Mutating a minibinder against a Rathayibacter C39 peptidase

A tryptophan on a strand of the target, a C39 family peptidase from an unclassified Rathayibacter, offered its broad ring to a 66-residue minibinder. All structures and binding effects described here were computed, and none was measured.

Target sequence: MILAMAILGGGAVAAQAASRYVGSPVVVQEQSNWCWVAAGKSLTSYHAGSNPSQCTAYKWGKGGSTCPNNTGTLGNIYSILVSAGLANPGSISSGSRSFSNIQGDLNVNRPAVARWGWDNTGGSTGHIVVIRGYDNSVSTVSYMNPLNSSYQSNTYSWMVAGGGHKWTDTLYGAAN

Starting binder sequence: MSELLKKLLKAIEEKNKEEAKKIANEMDEKGELDSESSYIIHKHLEKHGYKALKKTKEGLEIVEKK

Computed backbone of the complex, before any changes:
């Protein structure tokens, strides 16, 4: 059963969709430490129709007049979203976000941002992806990975812990 | 790509776990393990039947699936 039939049973967002994908665009990071910049740009493009250069998004996230190859945090992404004019730049929480909450987010067009901590550093270094889709029938999520030129998918359990990472923090609820 | 990263990926392909562990620890000592290299290494490990590269008290270890 796909989204269309459930619309008659209530509001479209209340229907149990087997899958949903939102178009937070693929942004390939221009610098080795700019996964956070690329994630911010993806969200601003999706929500606000704002398409800053990655250097501009960097400056929105950290301030200043230059854009060196520096790491950033979900808080820096929050700042990018504020600068882009999002009415709600979201909230940051520790840990992974439940699969049901991810589905709820995506059902109202609010892709979440996951920070992965790498197992080889005990989480002190990490990576950032944008969760932009789910398929409830096989318990998978679709995500934009700034190190890949196309959307990727994997199981929800792998997103929480797998591929050498653990999901340590989430930015959720960003909306125009 | 660094020379050590190239050698590490080759050791993973060849299922030479001890050589891969040795190279990974050398990369760590030299500060060559950043987020991008960590992603590349873990993608390669998964492709070749391993689980992860993990920090332990004794250094970096390659974790087997199972």
């Amino acid at each position: 059963m796909i989204l269309a039939m459930a619309i008659l049973g209530g509001g479209a967002v209340a229907a149990q969709a087997a899958s949903r994908y939102v178009g937070s665009p693929v942004v390939v990071q221009e610098q080795s430490n700019w996964c956070w910049v690329a994630a911010g740009k993806s969200l601003t493009s999706y929500h606000a129709g704002s398409n800053p250069s990655q250097c501009t998004a960097y400056k929105w996230g950290k301030g200043g007049s230059t854009c060196p190859n520096n790491t950033g945090t979900l808080g820096n992404i929050y700042s990018i979203l504020v600068s882009a004019g999002l009415a709600n730049p979201g909230s940051i929480s520790s840990g992974s976000r439940s699969f049901s909450n991810i589905q709820g987010d995506l059902n109202v067009n609010r892709p979440a941002v996951a920070r992965w901590g790498w197992d080889n550093t005990g989480g002190s270094t990490g990576h950032i992806v944008v969760i932009r889709g789910y398929d409830n029938s096989v318990s998978t999520v679709s995500y934009m990975n700034p190190l890949n030129s196309s959307y990727q998918s994997n199981t929800y359990s792998w997103m929480v812990a797998g591929g050498g990472h653990k999901w340590t923090d989430t930015l959720y609820g960003a909306a125009n | 790509m660094s020379e050590l990263l190239k050698k590490l990926l080759k050791a993973i392909e060849e299922k030479n776990k001890e050589e891969a562990k040795k190279i990974a620890n050398e990369m760590d000592e030299k500060g060559e393990l950043d987020s991008e290299s960590s992603y590349i290494i873990h993608k390669h490990l998964e492709k070749h039947g391993y689980k992860a590269l993990k920090k332990t008290k004794e250094g970096l270890e390659i974790v087997e699936k199972k």

The binder's third helix lay against that tryptophan, W118, while its first strand made backbone hydrogen bonds with target loop residues D119 and N120.

The first variant was L33->M + K55->E. Binder L33 grazed target N120, while K55 paired with the backbone of target D119 and rested against N120 and T121. Predicted binding was greatly reduced, and no reliable complex emerged. Reversing the charge near D119 may have caused repulsion, though the mutations were not separated.

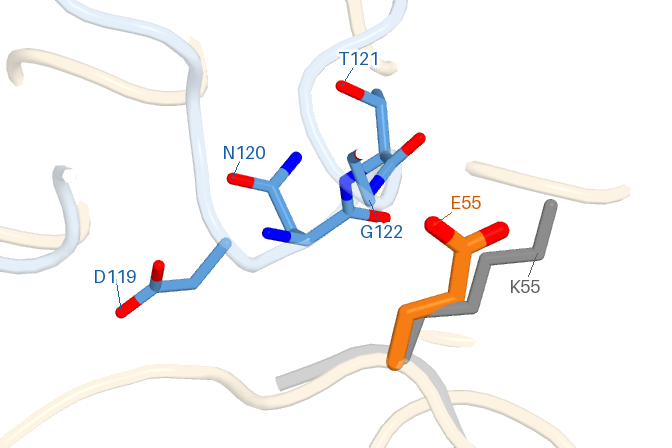
K55->E overlaid on the parent's pose near target D119, N120 and T121, with the old side chain gray, the new one orange and target residues blue. The close-ups each come from a single predicted structure, whose polar contacts are dashed; the description keeps to bonds found in a majority of the models.

L60->Q changed a second-strand leucine that lay against target N120. Predicted binding improved, and this variant became the parent sequence. The glutamine hydrogen-bonded to the N120 backbone, suggesting that an amide suited this polar loop better than a hydrocarbon did. Elsewhere, binder S35 gained a backbone hydrogen bond to target W118, and binder E46 lost its bond to target W158.

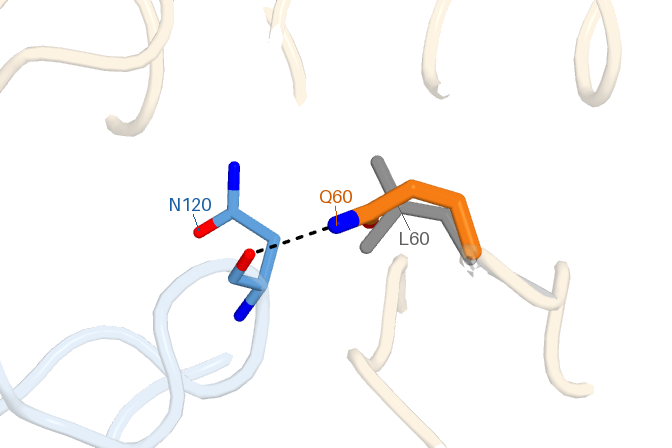
L60->Q beside target N120.

H42->A + E46->D shortened two helix residues. H42 had contacted target W118, G163 and G164, and E46 had hydrogen-bonded to the G163 backbone. The pair was predicted to be tolerated, with binding essentially unchanged, and was not kept. A42 only brushed the target and D46 made no lasting contact. New interactions of binder L33 with target N120 and binder Y39 with target Q152 may have compensated.

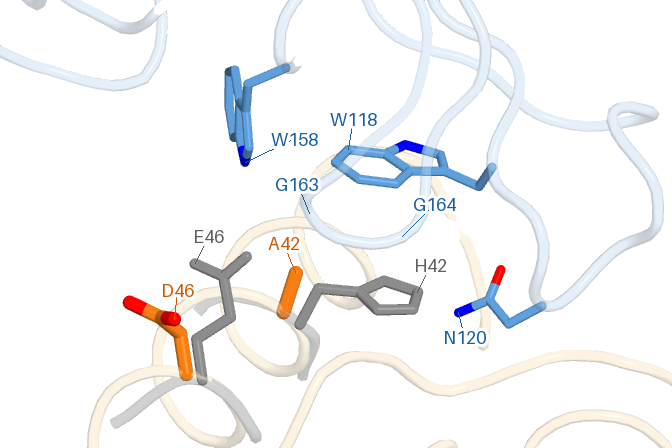
H42->A + E46->D near target W118, W158, G163 and G164.

In S35->L + E36->K, the serine had hydrogen-bonded to target W118 and G126, and the glutamate had leaned on target S32 and L147. This combination was predicted to be severely damaging. L35 lay against target C35, G126 and H127 but lost the G126 hydrogen bond, while K36 only skimmed its neighbors. A bulky residue without a hydroxyl may have fitted poorly at position 35.

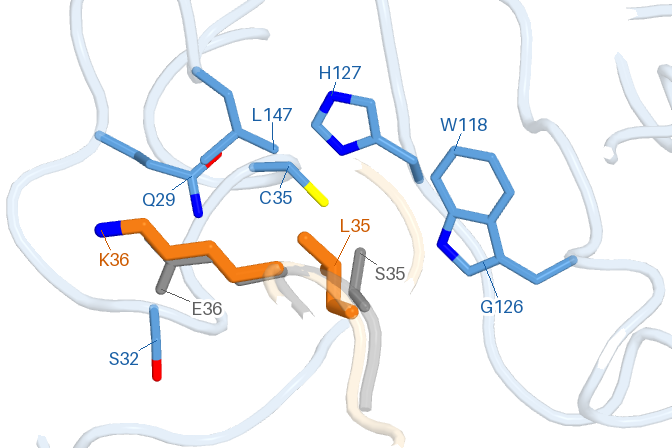
S35->L + E36->K among target S32, C35, G126, H127 and L147.

H42->Q + Q60->Y replaced the histidine against target W118, G163 and G164 and the glutamine bonded to target N120. Predicted binding was sharply reduced. The binder had no dependable placement, so contacts could not show which mutation was responsible.

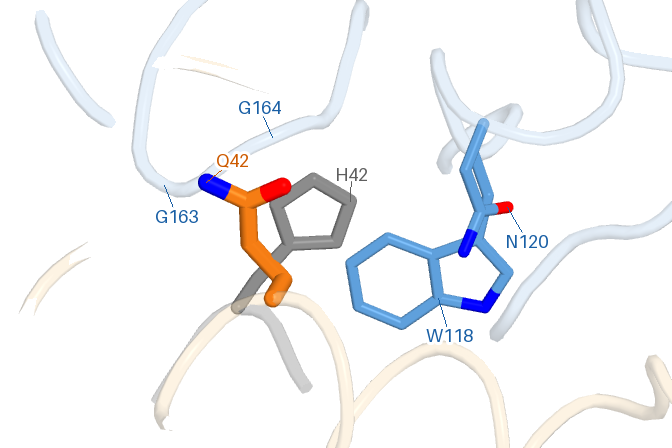
H42->Q near target W118, G163 and G164.

H42->Q + K66->Q paired the same histidine mutation with a change to the terminal lysine, which had no stable target contact. The result was improved predicted binding, and both mutations entered the parent sequence. Q42 sat against target G163 and G164 without contacting W118, Q66 stayed free, and binder L33 settled against target N120 and T121. Its location made Q42 the likelier contributor, though it was not isolated. The comparison also pointed to Q60->Y as the previous variant's problem.

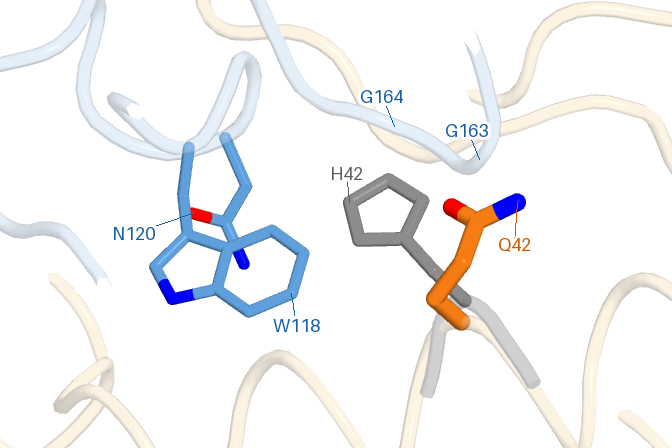
H42->Q with target W118, N120, G163 and G164.

S35->N + Y39->Q altered the serine bonded to target W118, G126 and H127 and the tyrosine lying against target W118 and L147. Predicted binding was greatly reduced, with no convincing bound arrangement. Asparagine may have crowded the serine's site, or glutamine may have been a poor substitute for an aromatic ring beside hydrophobic residues.

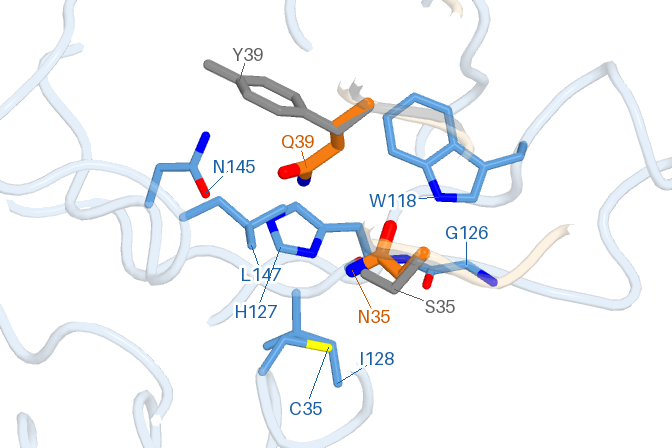
S35->N + Y39->Q overlaid on the parent's pose near target W118, G126, H127 and L147.

E36->K + A52->S changed the glutamate against target S32 and L147 and a first-strand alanine that grazed target G164. Together they were predicted to be advantageous and were carried forward. Both new residues kept the old contacts, leaving the gain unexplained. Since lysine was acceptable here, S35->L probably caused the earlier loss when paired with it.

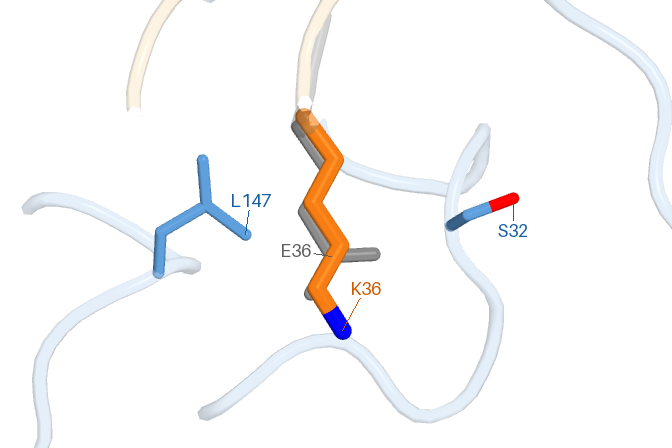
E36->K beside target S32 and L147.

D34->N + L53->E involved a loop aspartate that lightly touched target N33 and W118, and a strand leucine that met target N120 through both packing and backbone pairing. A large reduction in predicted binding followed, and the binder could not be placed reliably. A charge at position 53 might have disturbed the pairing, although D34->N could have contributed.

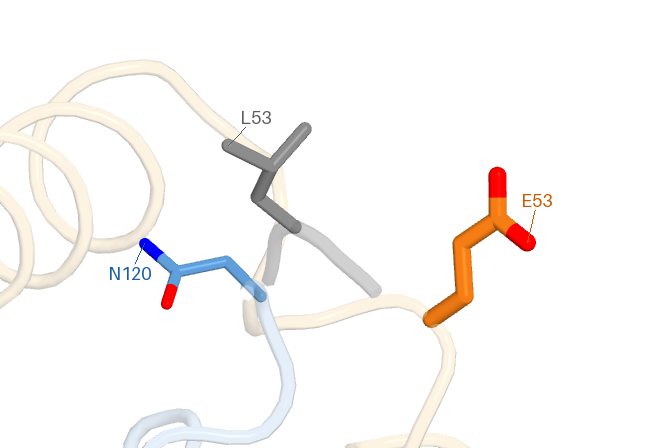
L53->E overlaid on the parent's pose beside target N120.

In S38->M + K55->V, the serine had rested on target W118 and hydrogen-bonded to N120, while the lysine had run along target D119, N120 and T121. The mutations were predicted to be highly damaging, and no trustworthy complex was found. Methionine may have been too large, or valine too short to follow the loop.

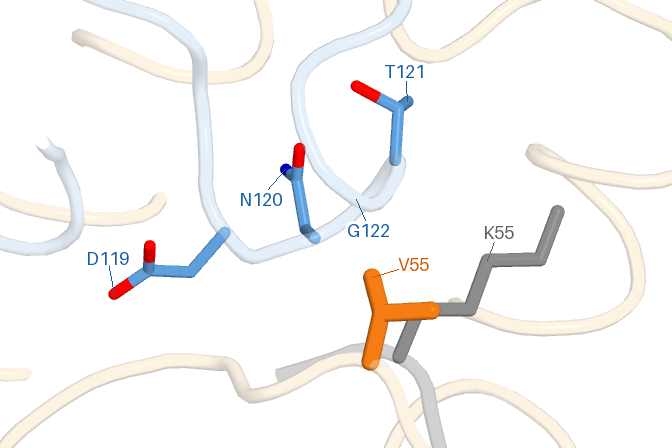
K55->V overlaid on the parent's pose near target D119, N120 and T121.

Y39->W + K54->P enlarged the ring against target W118 and L147 and replaced a lysine that skimmed target D119 and N120. Predicted binding fell far below that of the parent sequence, with no clear binding mode. Proline, which lacks a backbone NH, may have distorted the first strand, but the larger ring could also have clashed.

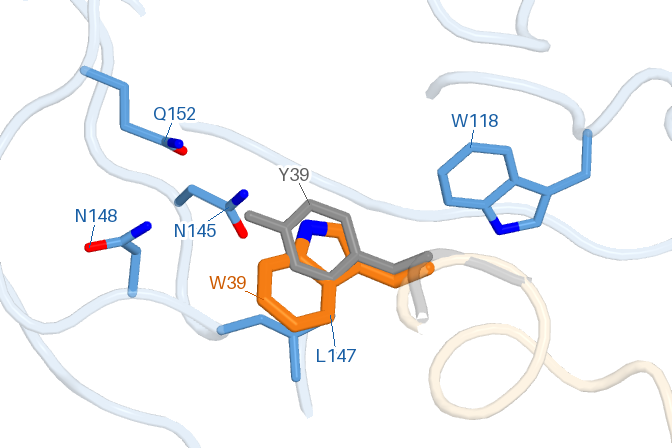
Y39->W overlaid on the parent's pose near target W118, L147 and Q152.

Q42->A trimmed the glutamine resting on target G163. Predicted binding was reduced. Alanine made only glancing contact with target W118 and G163, and binder L33 lost touch with target T121. Glutamine's reach toward the glycine loop probably helped, although size alone was not the explanation, since histidine had shown no clear advantage over alanine in an earlier paired variant.

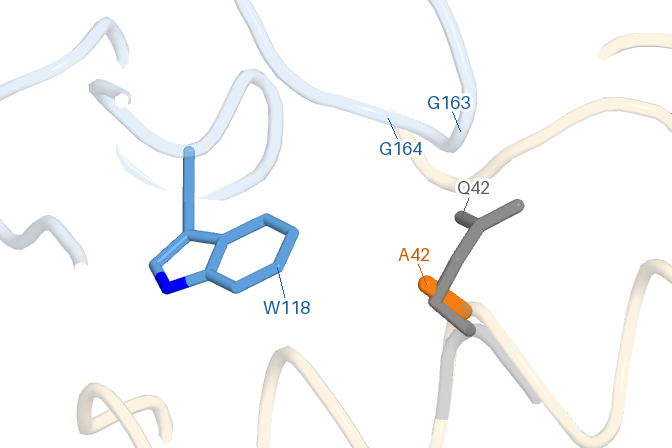
Q42->A near target W118, G163 and G164.

K36->D + S38->G replaced the lysine against target S32 and L147 and the serine contacting target W118 and N120. This was predicted to be very damaging and gave no reliable structure for the complex. Glycine removed the hydroxyl, and both new residues tend to destabilize helices, so either could have contributed.

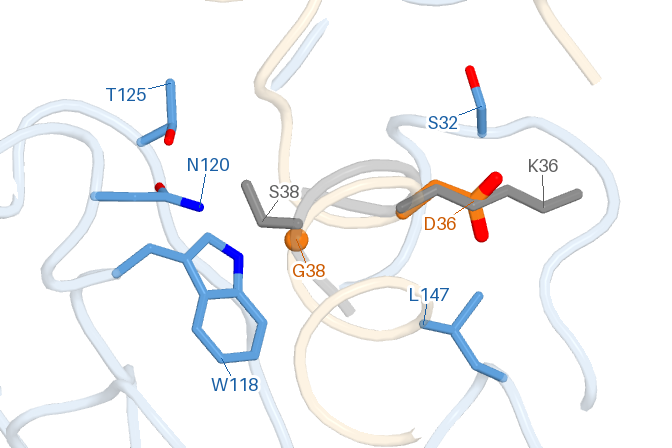
K36->D + S38->G near target S32, W118, N120 and L147.

S38->I changed only that serine, with its W118 contact and N120 hydrogen bond. Predicted binding was strongly reduced. Isoleucine still touched both target residues but lacked the hydrogen bond, and binder L33 lost its contacts with target N120, T121 and T125. Taken with the methionine and glycine variants, this suggested a need for both small size and a hydroxyl.

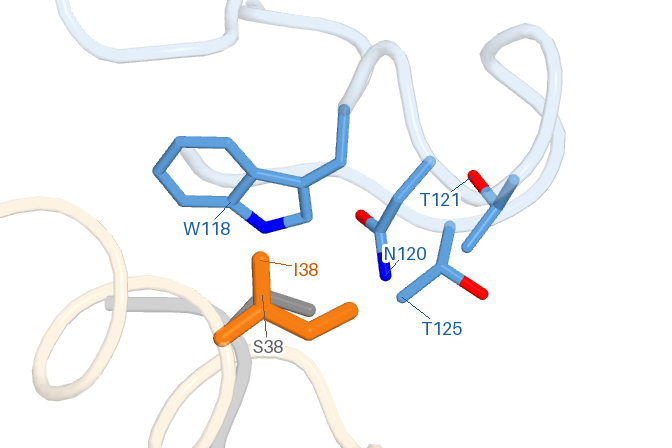
S38->I among target W118, N120, T121 and T125.

L53->Q replaced the leucine that lay against target N120 and paired with its backbone. The mutation was predicted to be severely damaging, leaving no dependable bound position. Glutamine could in principle make the same backbone bond, so this result, like the glutamate variant, suggested that the hydrophobic side chain helped position the strand.

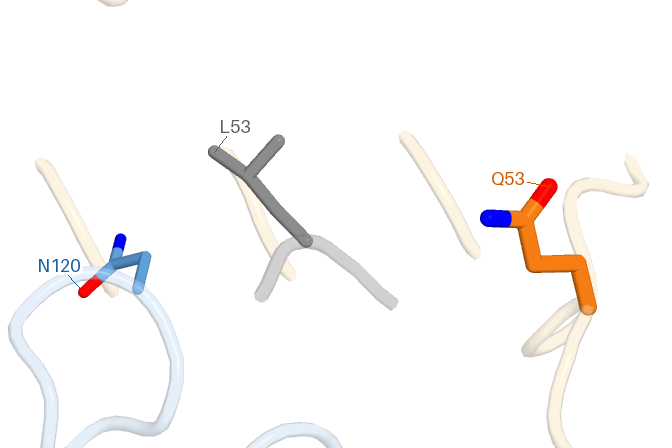
L53->Q overlaid on the parent's pose beside target N120.

The best design carried E36->K + H42->Q + A52->S + L60->Q + K66->Q. Its predicted binding was greatly improved over the start, and its interface was modelled with confidence.

Final binder sequence: MSELLKKLLKAIEEKNKEEAKKIANEMDEKGELDSKSSYIIQKHLEKHGYKSLKKTKEGQEIVEKQ

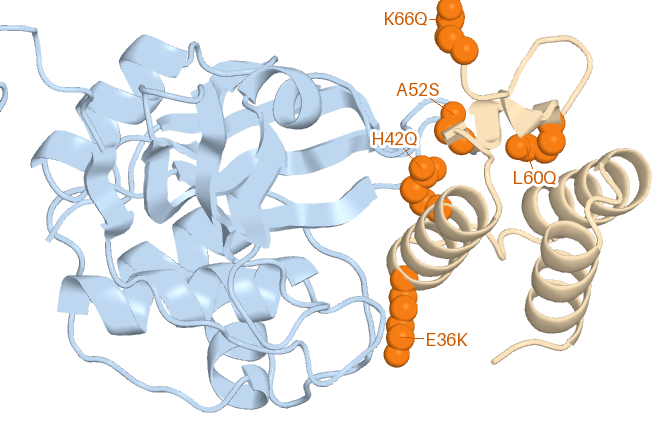
The final complex, with the target pale blue, the binder pale orange and side chains that differ from the start as orange spheres.

Overall, the predictions favored a binder that covered target W118 with a helix and paired a strand with the D119 to T121 loop. On the helix, they favored small hydrogen-bonding serines at 35 and 38, tyrosine at 39 against target W118 and L147, and glutamine at 42 reaching target G163. Along the target loop, they favored binder leucines at 33 and 53, lysine at 55, and glutamine at 60 bonding to the N120 backbone. Lysine at 36 was favored together with serine at 52, and the evidence for positions 33, 35, 39 and 55 likewise came only from paired mutations. The predictions argued against enlarging S35 or S38, trimming Q42, putting a polar residue at 53 and, less certainly, introducing proline at 54 or tyrosine at 60.